Scientist: The target is an EthD domain-containing protein from Actinomycetes, possibly just one domain of it, and the binder is an 80-residue minibinder.

The target sequence is: MHKLLVLYPHPTDPEAFKAHYEGTHLPLAAKLPGMLDHRYTFEVHAEPESPYFALFEADFPDAATMAAALASPEGQAVQADVPNYATGGAVVLDYPVLTR

The starting design is: MEEEIEKAMEIVYRTAKRRGSSVEEIGEMAIKAMLNHIKSEIEELKKKGKDSKKDIKKVIKEIIYLFSKYFLKYLKKFLQ

Structure prediction before any mutation:
């Protein structure tokens, strides 16, 4: 199991972020090839406060499948859309998932 | 088409470099990326009604050629 995690710092217009994200970005992200499942939230809590407004998680069988998804036409469309809503930027992470 | 495929191989290269991937892993990434691109292009042909055997063969030949071109370009950079 390999996970993609996107963390979004606080945008200048949170309501515009949410509207575009749910209306445009998530439909694009749902088309990523080889993705097993995905989820998101607009409520990220941390102490003393969260540097992030939102996050996105996607599950892939392995790193090669994730890399190929990002390289695909669908993945390129997802990446190209990020500047349309993420005025605070985006931090993109990926890692192997270890379970006991 | 060509710009997207070059970008696809650049993404594969950057991911492989960042992760310290083996040559075998880069090959797997490149093959999977090519298959995803083929699926996407064939789907676009079907939407436009341009999915004859001749049209599909032409598109697949071009995709294989372009992927080979840019895979070799980035593989050379990776092996340096």
């Amino acid at each position: 199991m390999h996970k993609l995690l996107v963390l979004y710092p606080h945008p200048t217009d949170p309501e515009a972020f949410k509207a575009h994200y749910e209306g445009t970005h998530l439909p694009l992200a749902a088309k990523l090839p080889g993705m097993l499942d995905h989820r998101y939230t607009f409520e990220v809590h941390a102490e003393p406060e969260s540097p992030y407004f939102a996050l996105f998680e996607a599950d892939f069988p392995d790193a090669a499948t994730m890399a190929a998804a990002l390289a695909s036409p669908e993945g390129q469309a997802v990446q190209a859309d990020v500047p349309n809503y993420a005025t605070g930027g985006a931090v993109v992470l990926d890692y192997p998932v270890l379970t006991r | 088409m060509e710009e997207e495929i070059e970008k696809a191989m650049e993404i594969v290269y950057r991911t492989a470099k960042r992760r310290g991937s083996s040559v075998e892993e880069i090959g797997e990434m490149a093959i999977k990326a090519m298959l995803n691109h083929i699926k996407s292009e064939i789907e676009e042909l079907k939407k436009k009604g341009k999915d004859s055997k001749k049209d599909i063969k032409k598109v697949i030949k071009e995709i294989i050629y372009l992927f080979s071109k840019y895979f070799l370009k980035y593989l050379k950079k990776f092996l340096q």

Where do they meet?

Colleague: The binder's first two helices lie against a mostly helical, alanine-rich stretch of the target, from about Asp62 to Gln76, with target Pro33 and Asp94 also involved. All structures and outcomes here come from computation, not from laboratory measurement. Each design edits the best binder so far, which we call the reference.

Scientist: What does asparagine 36 to phenylalanine do? In helix 2, the asparagine touches target Pro33 and Ser72 and hydrogen-bonds to the backbone of Ala68.

Colleague: That design is predicted to bind better and becomes the reference. The ring gives up the hydrogen bond but covers target Pro33, Ala68, Ala69 and Ser72, a largely nonpolar patch that probably suits it. Elsewhere, binder Lys32 gains bonds to target Asp62 and Thr65, and binder Ser40 to target Glu74.

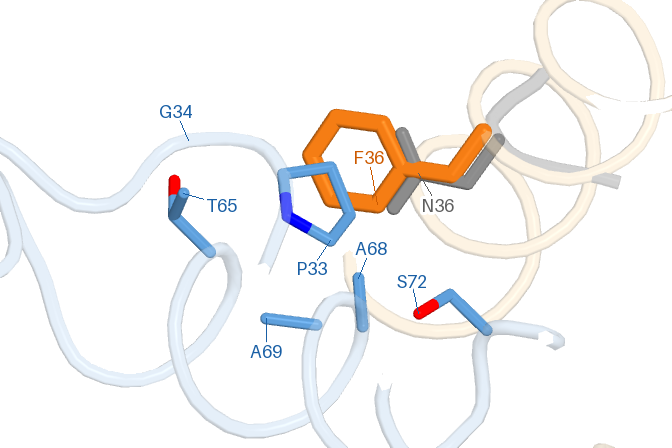
Asparagine 36 to phenylalanine near target Pro33, Ala68, Ala69 and Ser72, with the old side chain gray, the new one orange and target residues blue. Only one of the repeated predictions is pictured each time, with dashes for its possible hydrogen bonds; the text goes by what most predictions agree on, which may be fewer bonds.

Scientist: What about threonine 15 to isoleucine with lysine 32 to isoleucine? Thr15, in helix 1, touches target Ala67. Lys32, in helix 2, rests on target Ala64, with a salt bridge to Asp62 and a hydrogen bond to Thr65.

Colleague: The pair is expected to enhance affinity greatly, and both edits enter the reference. Ile15 reaches target Ala67 and Leu70, while Ile32 lies against target Ala64, Thr65 and Ala68. Burying nonpolar surface plausibly outweighs the lost polar bonds, though neither edit can be credited alone.

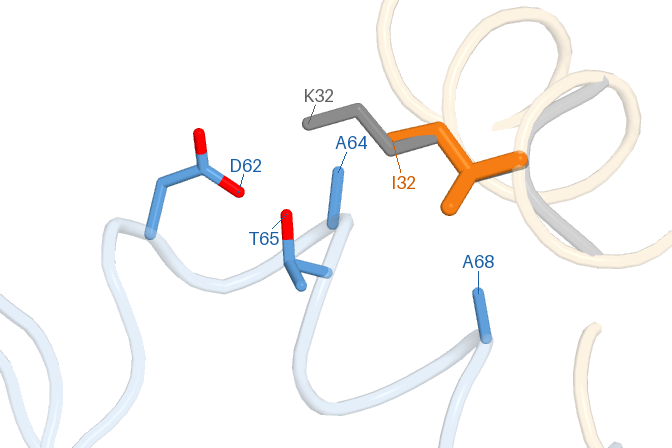
Lysine 32 to isoleucine, with target Asp62, Ala64, Thr65 and Ala68.

Scientist: Take isoleucine 32 to leucine, at that same patch, with lysine 77 to leucine in helix 3, where the lysine has no lasting target contact.

Colleague: Predicted binding is about the same, so the reference stays. Leu32 touches only target Ala64, and Leu77 remains off the interface. Position 32 seems to accept either aliphatic shape.

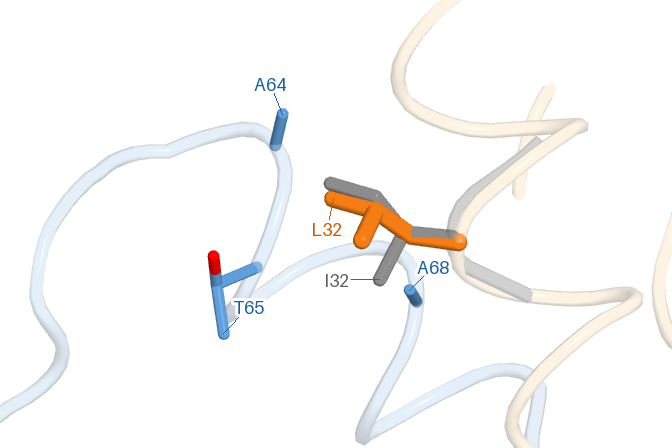
Isoleucine 32 to leucine, with target Ala64, Thr65 and Ala68.

Scientist: And phenylalanine 36 to glutamine? In the reference, the ring spans target Pro33, Thr65, Ala68, Ala69 and Ser72.

Colleague: The calculation strongly disfavors it. Glutamine keeps only target Pro33 and Ala68, and binder Ser40 loses its hold on target Pro73 and Glu74. A flexible polar amide is probably a poor substitute for a broad hydrophobic face.

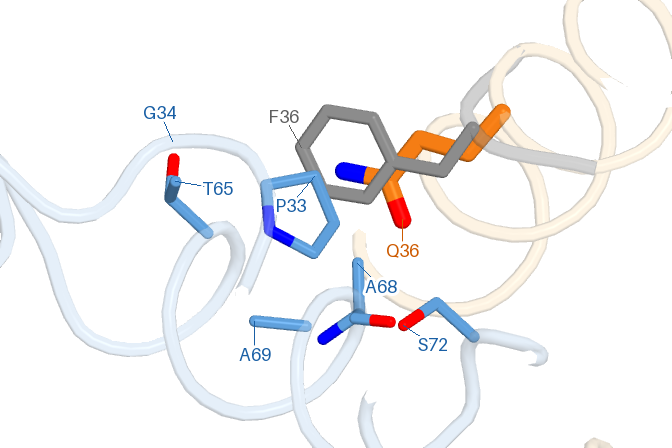
Phenylalanine 36 to glutamine, with target Pro33, Thr65, Ala68, Ala69 and Ser72.

Scientist: How does isoleucine 11 to tyrosine fare with isoleucine 32 to lysine? Ile11, in helix 1, contacts target Leu70, Ala71 and Gln76, and Ile32 contacts target Ala64, Thr65 and Ala68.

Colleague: This design is predicted to bind far worse. Lys32 recovers its polar bonds, Tyr11 trades target Gln76 for Ala67, and binder Ile15 loses target Ala67 and Leu70. The tyrosine may crowd out its neighbor, but the returning lysine could share the blame.

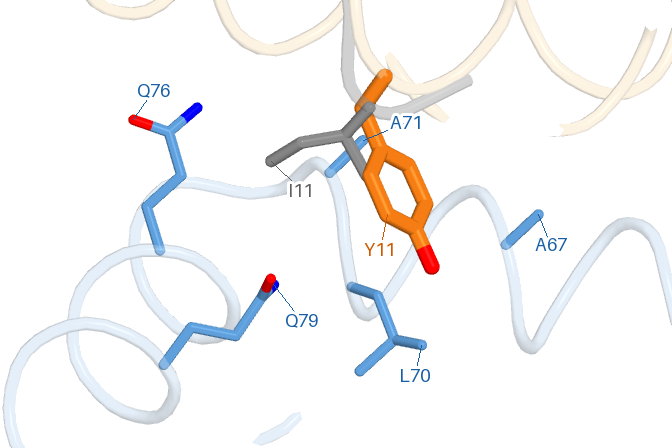
Isoleucine 11 to tyrosine, with target Ala67, Leu70, Ala71 and Gln76.

Scientist: Within helix 1, consider glutamate 4 to arginine with valine 12 to tyrosine. Glu4 touches target Pro73 and makes a backbone hydrogen bond with Gln76, while Val12 only grazes target Ala71.

Colleague: Together they are expected to reduce affinity sharply. The binder can no longer be placed reliably on the target, so there are no new contacts to explain the result.

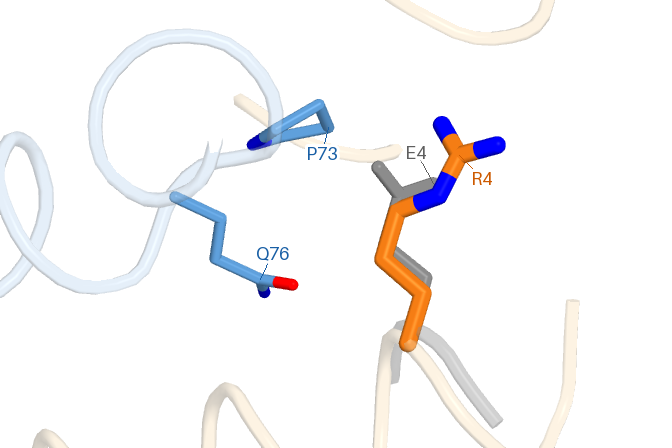
Glutamate 4 to arginine, with target Pro73 and Gln76.

Scientist: What of arginine 14 to leucine with alanine 33 to valine? Arg14, in helix 1, just brushes target Gln79, and Ala33, in helix 2, sits on target Ala68.

Colleague: They are predicted to diminish binding greatly. Leu14 makes no stable contact, and Val33 adds target Ala71. However, binder Ile11 and Ile15 both lose target Leu70, and binder Arg18 loses its salt bridge to target Asp94. The branched valine may prop the surfaces apart, although its effect isn't isolated.

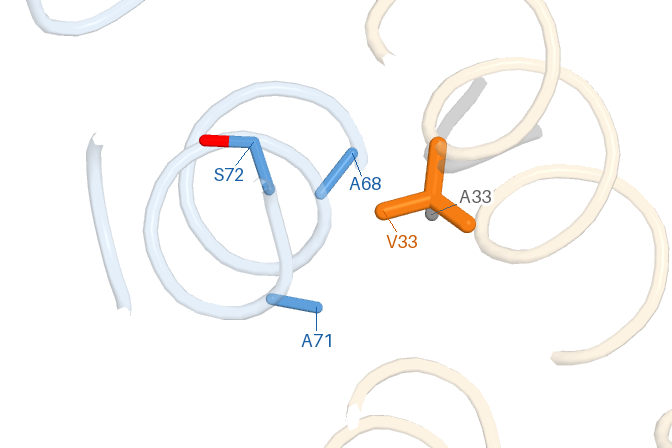
Alanine 33 to valine, with target Ala68, Ala71 and Ser72.

Scientist: Suppose the edits are alanine 8 to glutamate and arginine 14 to phenylalanine. Ala8, in helix 1, rests on target Ala71, and Arg14 has that faint contact with target Gln79.

Colleague: The design is disfavored by the calculation. Glu8 meets target Ser72 and Pro73 instead, and Phe14 finds no steady partner. Binder Phe36 gains target Gly34, but binder Ile11 and Ile15 again lose target Leu70. A larger, charged residue at position 8 may shift the helix, though removing Arg14 could also matter.

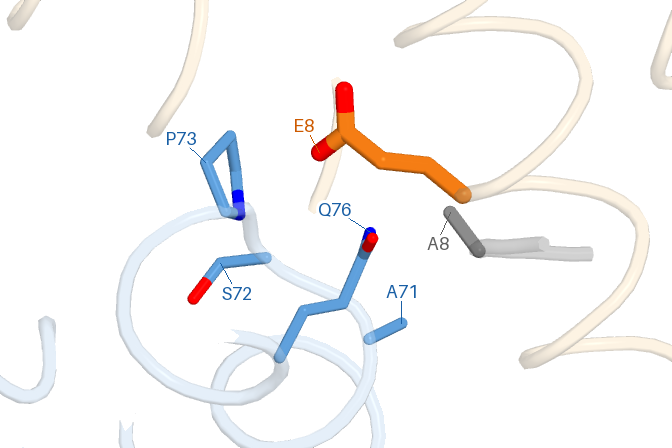
Alanine 8 to glutamate, with target Ala71, Ser72, Pro73 and Gln76.

Scientist: What happens with glutamate 4 to glutamine alone, where the glutamate meets target Pro73 and Gln76?

Colleague: Expected affinity is essentially unchanged, and the edit isn't kept. Gln4 preserves both the packing and the backbone hydrogen bond, so the negative charge appears dispensable.

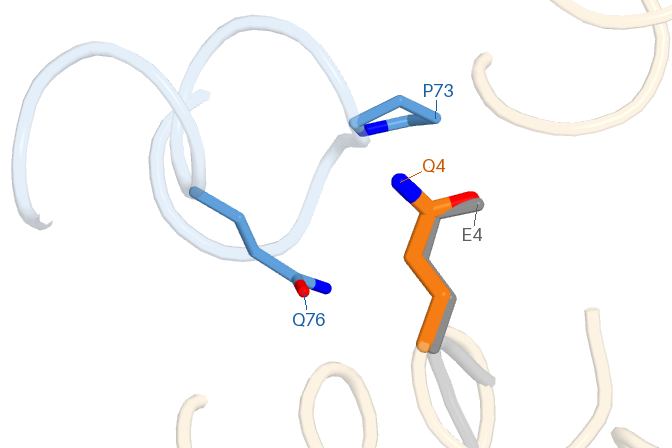
Glutamate 4 to glutamine, with target Pro73 and Gln76.

Scientist: And lysine 77 to leucine by itself, given that the lysine has no regular partner on the target?

Colleague: The calculation has no real preference, so Lys77 stays. The leucine doesn't engage the target either. This suggests that it wasn't masking an effect of binder Leu32 when the two came together.

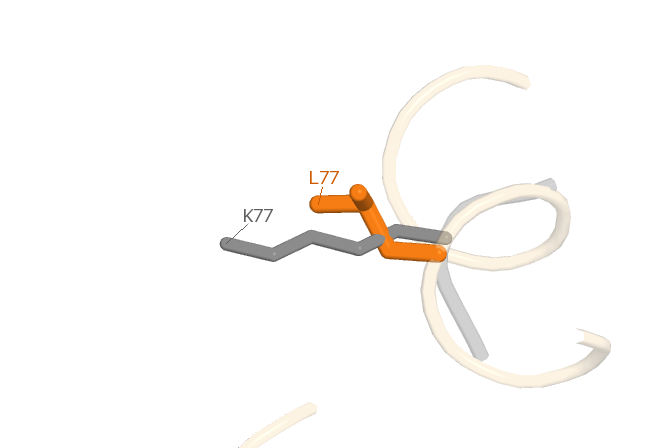
Lysine 77 to leucine, with no target residue near enough to draw.

Scientist: In helix 2, how about glutamate 28 to asparagine with methionine 29 to tryptophan? Glu28 touches target Ala64, close to the like charge of Asp62, and Met29 lies over target Ala64 and Ala67.

Colleague: Binding is predicted to be much worse. Asn28 leaves the interface, while Trp29 still touches both alanines. Binder Glu4, Ile11 and Ile15 lose target Pro73, Gln76 and Leu70, respectively. Perhaps the bulky ring tilts the binder, and any relief of charge repulsion fails to compensate.

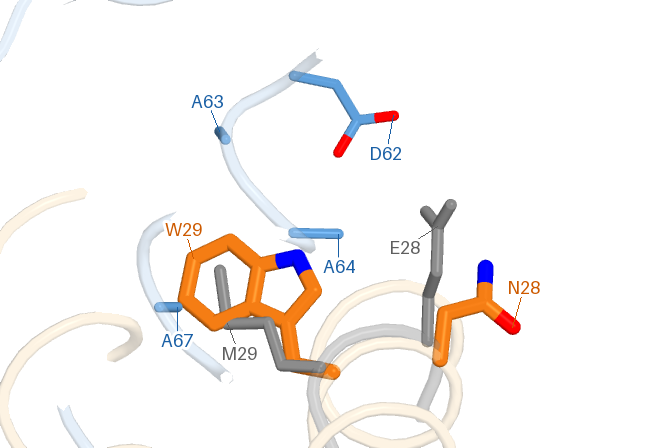
Methionine 29 to tryptophan and glutamate 28 to asparagine, with target Asp62, Ala64 and Ala67.

Scientist: Consider isoleucine 11 to glutamine with serine 40 to arginine. Ile11 meets target Leu70, Ala71 and Gln76. Ser40, in helix 2, touches target Pro73 and hydrogen-bonds to Glu74.

Colleague: That combination is expected to reduce affinity. Gln11 keeps target Leu70 and Ala71 and forms a hydrogen bond to Gln79. Arg40 retains only target Pro73, with no salt bridge to Glu74. Placing an amide in a nonpolar contact may cost more than its new bond returns, but either edit could be responsible.

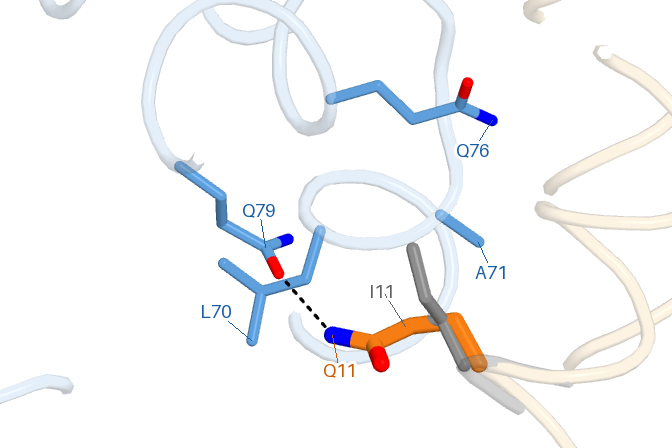
Isoleucine 11 to glutamine, with target Leu70, Ala71, Gln76 and Gln79.

Scientist: What does phenylalanine 36 to proline do, replacing the ring that covers target Pro33, Thr65, Ala68, Ala69 and Ser72?

Colleague: It is predicted to diminish binding. Proline reaches just target Pro33 and Ser72, and binder Ser40 loses its hydrogen bond to target Glu74. Reduced coverage is the likely cause, and proline can also strain a helix.

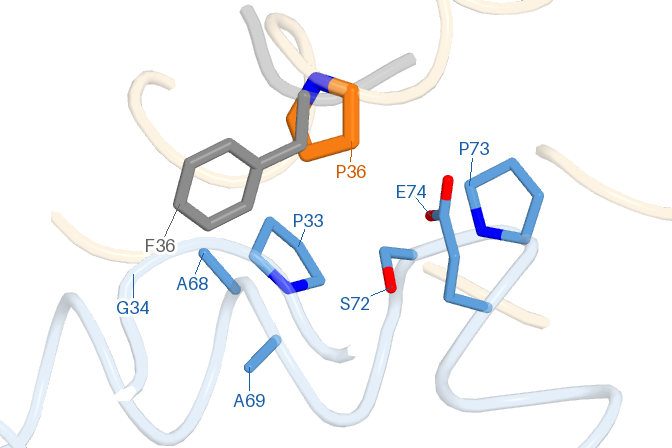
Phenylalanine 36 to proline, with target Pro33, Ala68, Ala69 and Ser72.

Scientist: How about lysine 7 to tryptophan with alanine 33 to valine? Lys7, in helix 1, leans on target Gln76, and Ala33 on target Ala68.

Colleague: These edits are heavily disfavored by the calculation. Trp7 keeps target Gln76, but binder Ile11 loses it, and Val33 again touches target Ala68 and Ala71. Both designs with this valine suffer badly, which suggests there is little room at position 33, although each carries another edit.

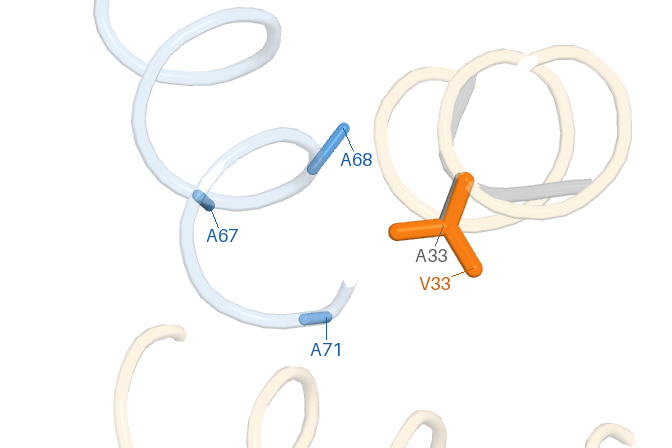
Alanine 33 to valine, with target Ala67, Ala68 and Ala71.

Scientist: Take alanine 8 to proline with phenylalanine 36 to alanine. Ala8 sits against target Ala71, and Phe36 covers the patch around target Pro33 and Ala69.

Colleague: The result is predicted to bind far worse. No trustworthy arrangement of the complex emerges, so contacts can't tell us why. Proline might distort helix 1, while alanine removes much of the hydrophobic surface at position 36.

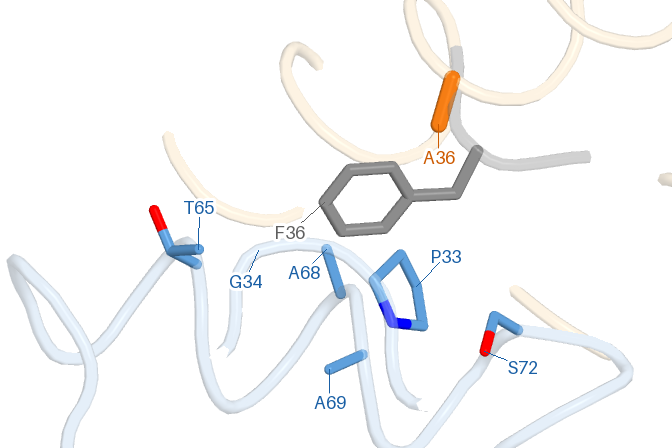
Phenylalanine 36 to alanine, with target Pro33, Thr65, Ala68, Ala69 and Ser72.

Scientist: And lysine 7 to valine, where the lysine lies against target Gln76?

Colleague: Computed binding stays about level, and the reference keeps its lysine. Valine touches target Gln76 too, so this contact apparently needs neither a long side chain nor a positive charge.

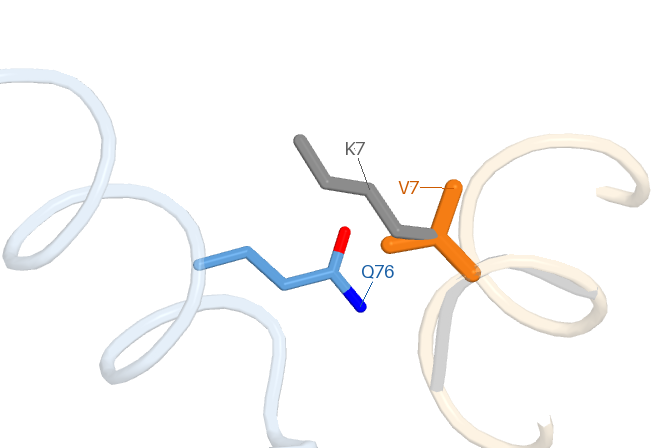
Lysine 7 to valine, with target Gln76.

Scientist: What comes of alanine 8 to leucine with glutamate 28 to aspartate? Ala8 contacts target Ala71, and Glu28 contacts target Ala64, near Asp62.

Colleague: They are expected to reduce affinity by a large margin. Leu8 still meets target Ala71, while Asp28 hardly reaches target Ala64. Binder Glu4 loses target Pro73 and Gln76, and binder Ile11 loses target Leu70. Extra bulk at position 8 may again displace helix 1, though shortening residue 28 may contribute.

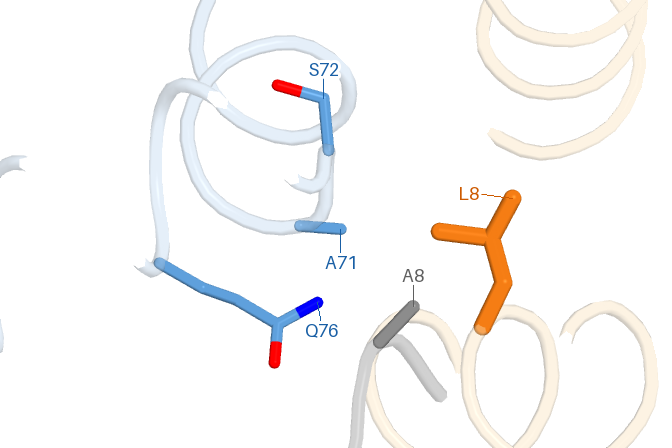
Alanine 8 to leucine, with target Ala71, Ser72 and Gln76.

Scientist: In helix 2, what about isoleucine 26 to methionine with serine 40 to alanine? Ile26 has no consistent target contact, and Ser40 touches target Pro73 and hydrogen-bonds to Glu74.

Colleague: The pair is predicted to boost binding, and this design becomes the reference. Met26 stays off the interface, and Ala40 keeps target Pro73 without the hydrogen bond. The contacts don't explain the gain. Both new residues tend to form helices more readily than the old ones, which might help, but their effects can't be separated.

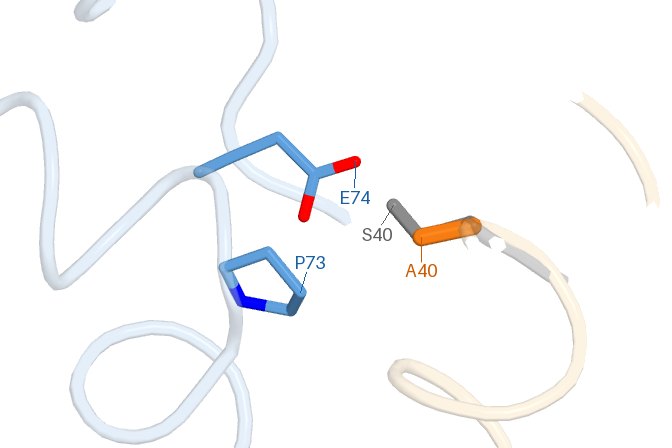
Serine 40 to alanine, with target Pro73 and Glu74.

Scientist: And methionine 29 to glutamine, where the methionine covers target Ala64 and Ala67?

Colleague: The calculation strongly disfavors that edit. Glutamine reaches the same alanines, and binder Glu28 and Glu43 are no longer close to like charges on the target. The likely trouble is therefore polarity: an amide sheds water to face methyl groups that cannot hydrogen-bond with it.

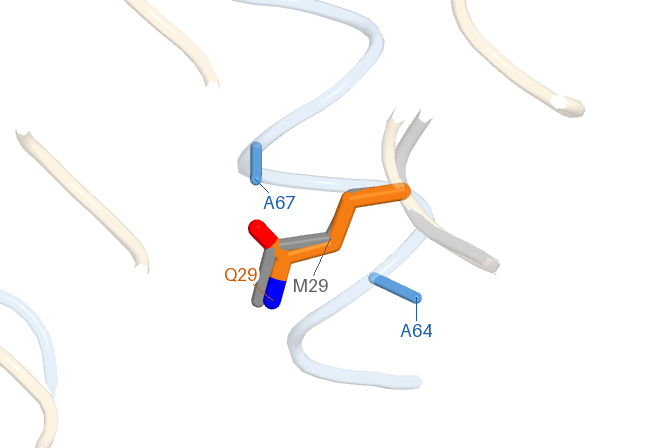
Methionine 29 to glutamine, with target Ala64 and Ala67.

Scientist: Which design is best overall?

Colleague: It combines threonine 15 to isoleucine, isoleucine 26 to methionine, lysine 32 to isoleucine, asparagine 36 to phenylalanine and serine 40 to alanine. It is predicted to bind far better than the start, with a confidently modelled interface.

Its sequence is: MEEEIEKAMEIVYRIAKRRGSSVEEMGEMAIIAMLFHIKAEIEELKKKGKDSKKDIKKVIKEIIYLFSKYFLKYLKKFLQ

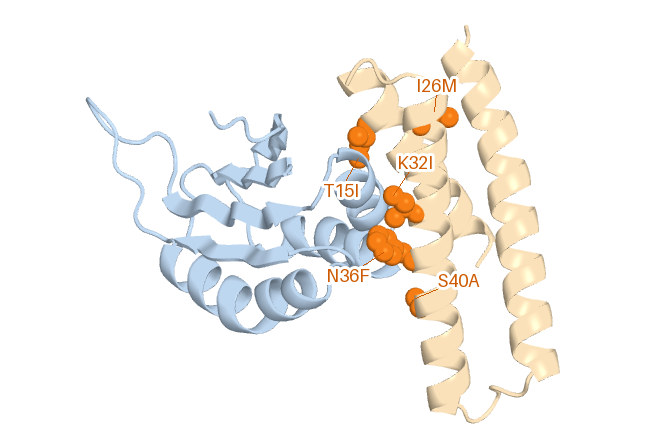
The whole final complex, with the target pale blue, the binder pale orange and side chains that differ from the start as orange spheres.

Scientist: So what does this target want from a binder?

Colleague: The predictions favor a close-fitting hydrophobic face against its alanine-rich surface. On binder helix 2, that means phenylalanine at 36, methionine at 29, and isoleucine or leucine at 32. On helix 1, it means isoleucines at 11 and 15, both reaching target Leu70. Small alanines appear to suit binder positions 8, 33 and 40. The evidence is clearest at 29 and 36, where single edits isolate the effect.

Around that core, binder Arg18 and Arg19 keep salt bridges to target Asp94, and binder His37 hydrogen-bonds to the backbone of target Ala71, though no edit tests them. The charges at binder positions 4, 7 and 77 each seem optional. The predictions argue against polar amides at 29 and 36, proline at 36 and, less certainly, extra bulk at 8, 11, 29 or 33. A new contact is not enough to improve predicted binding, and it often comes at the expense of a neighbor's packing.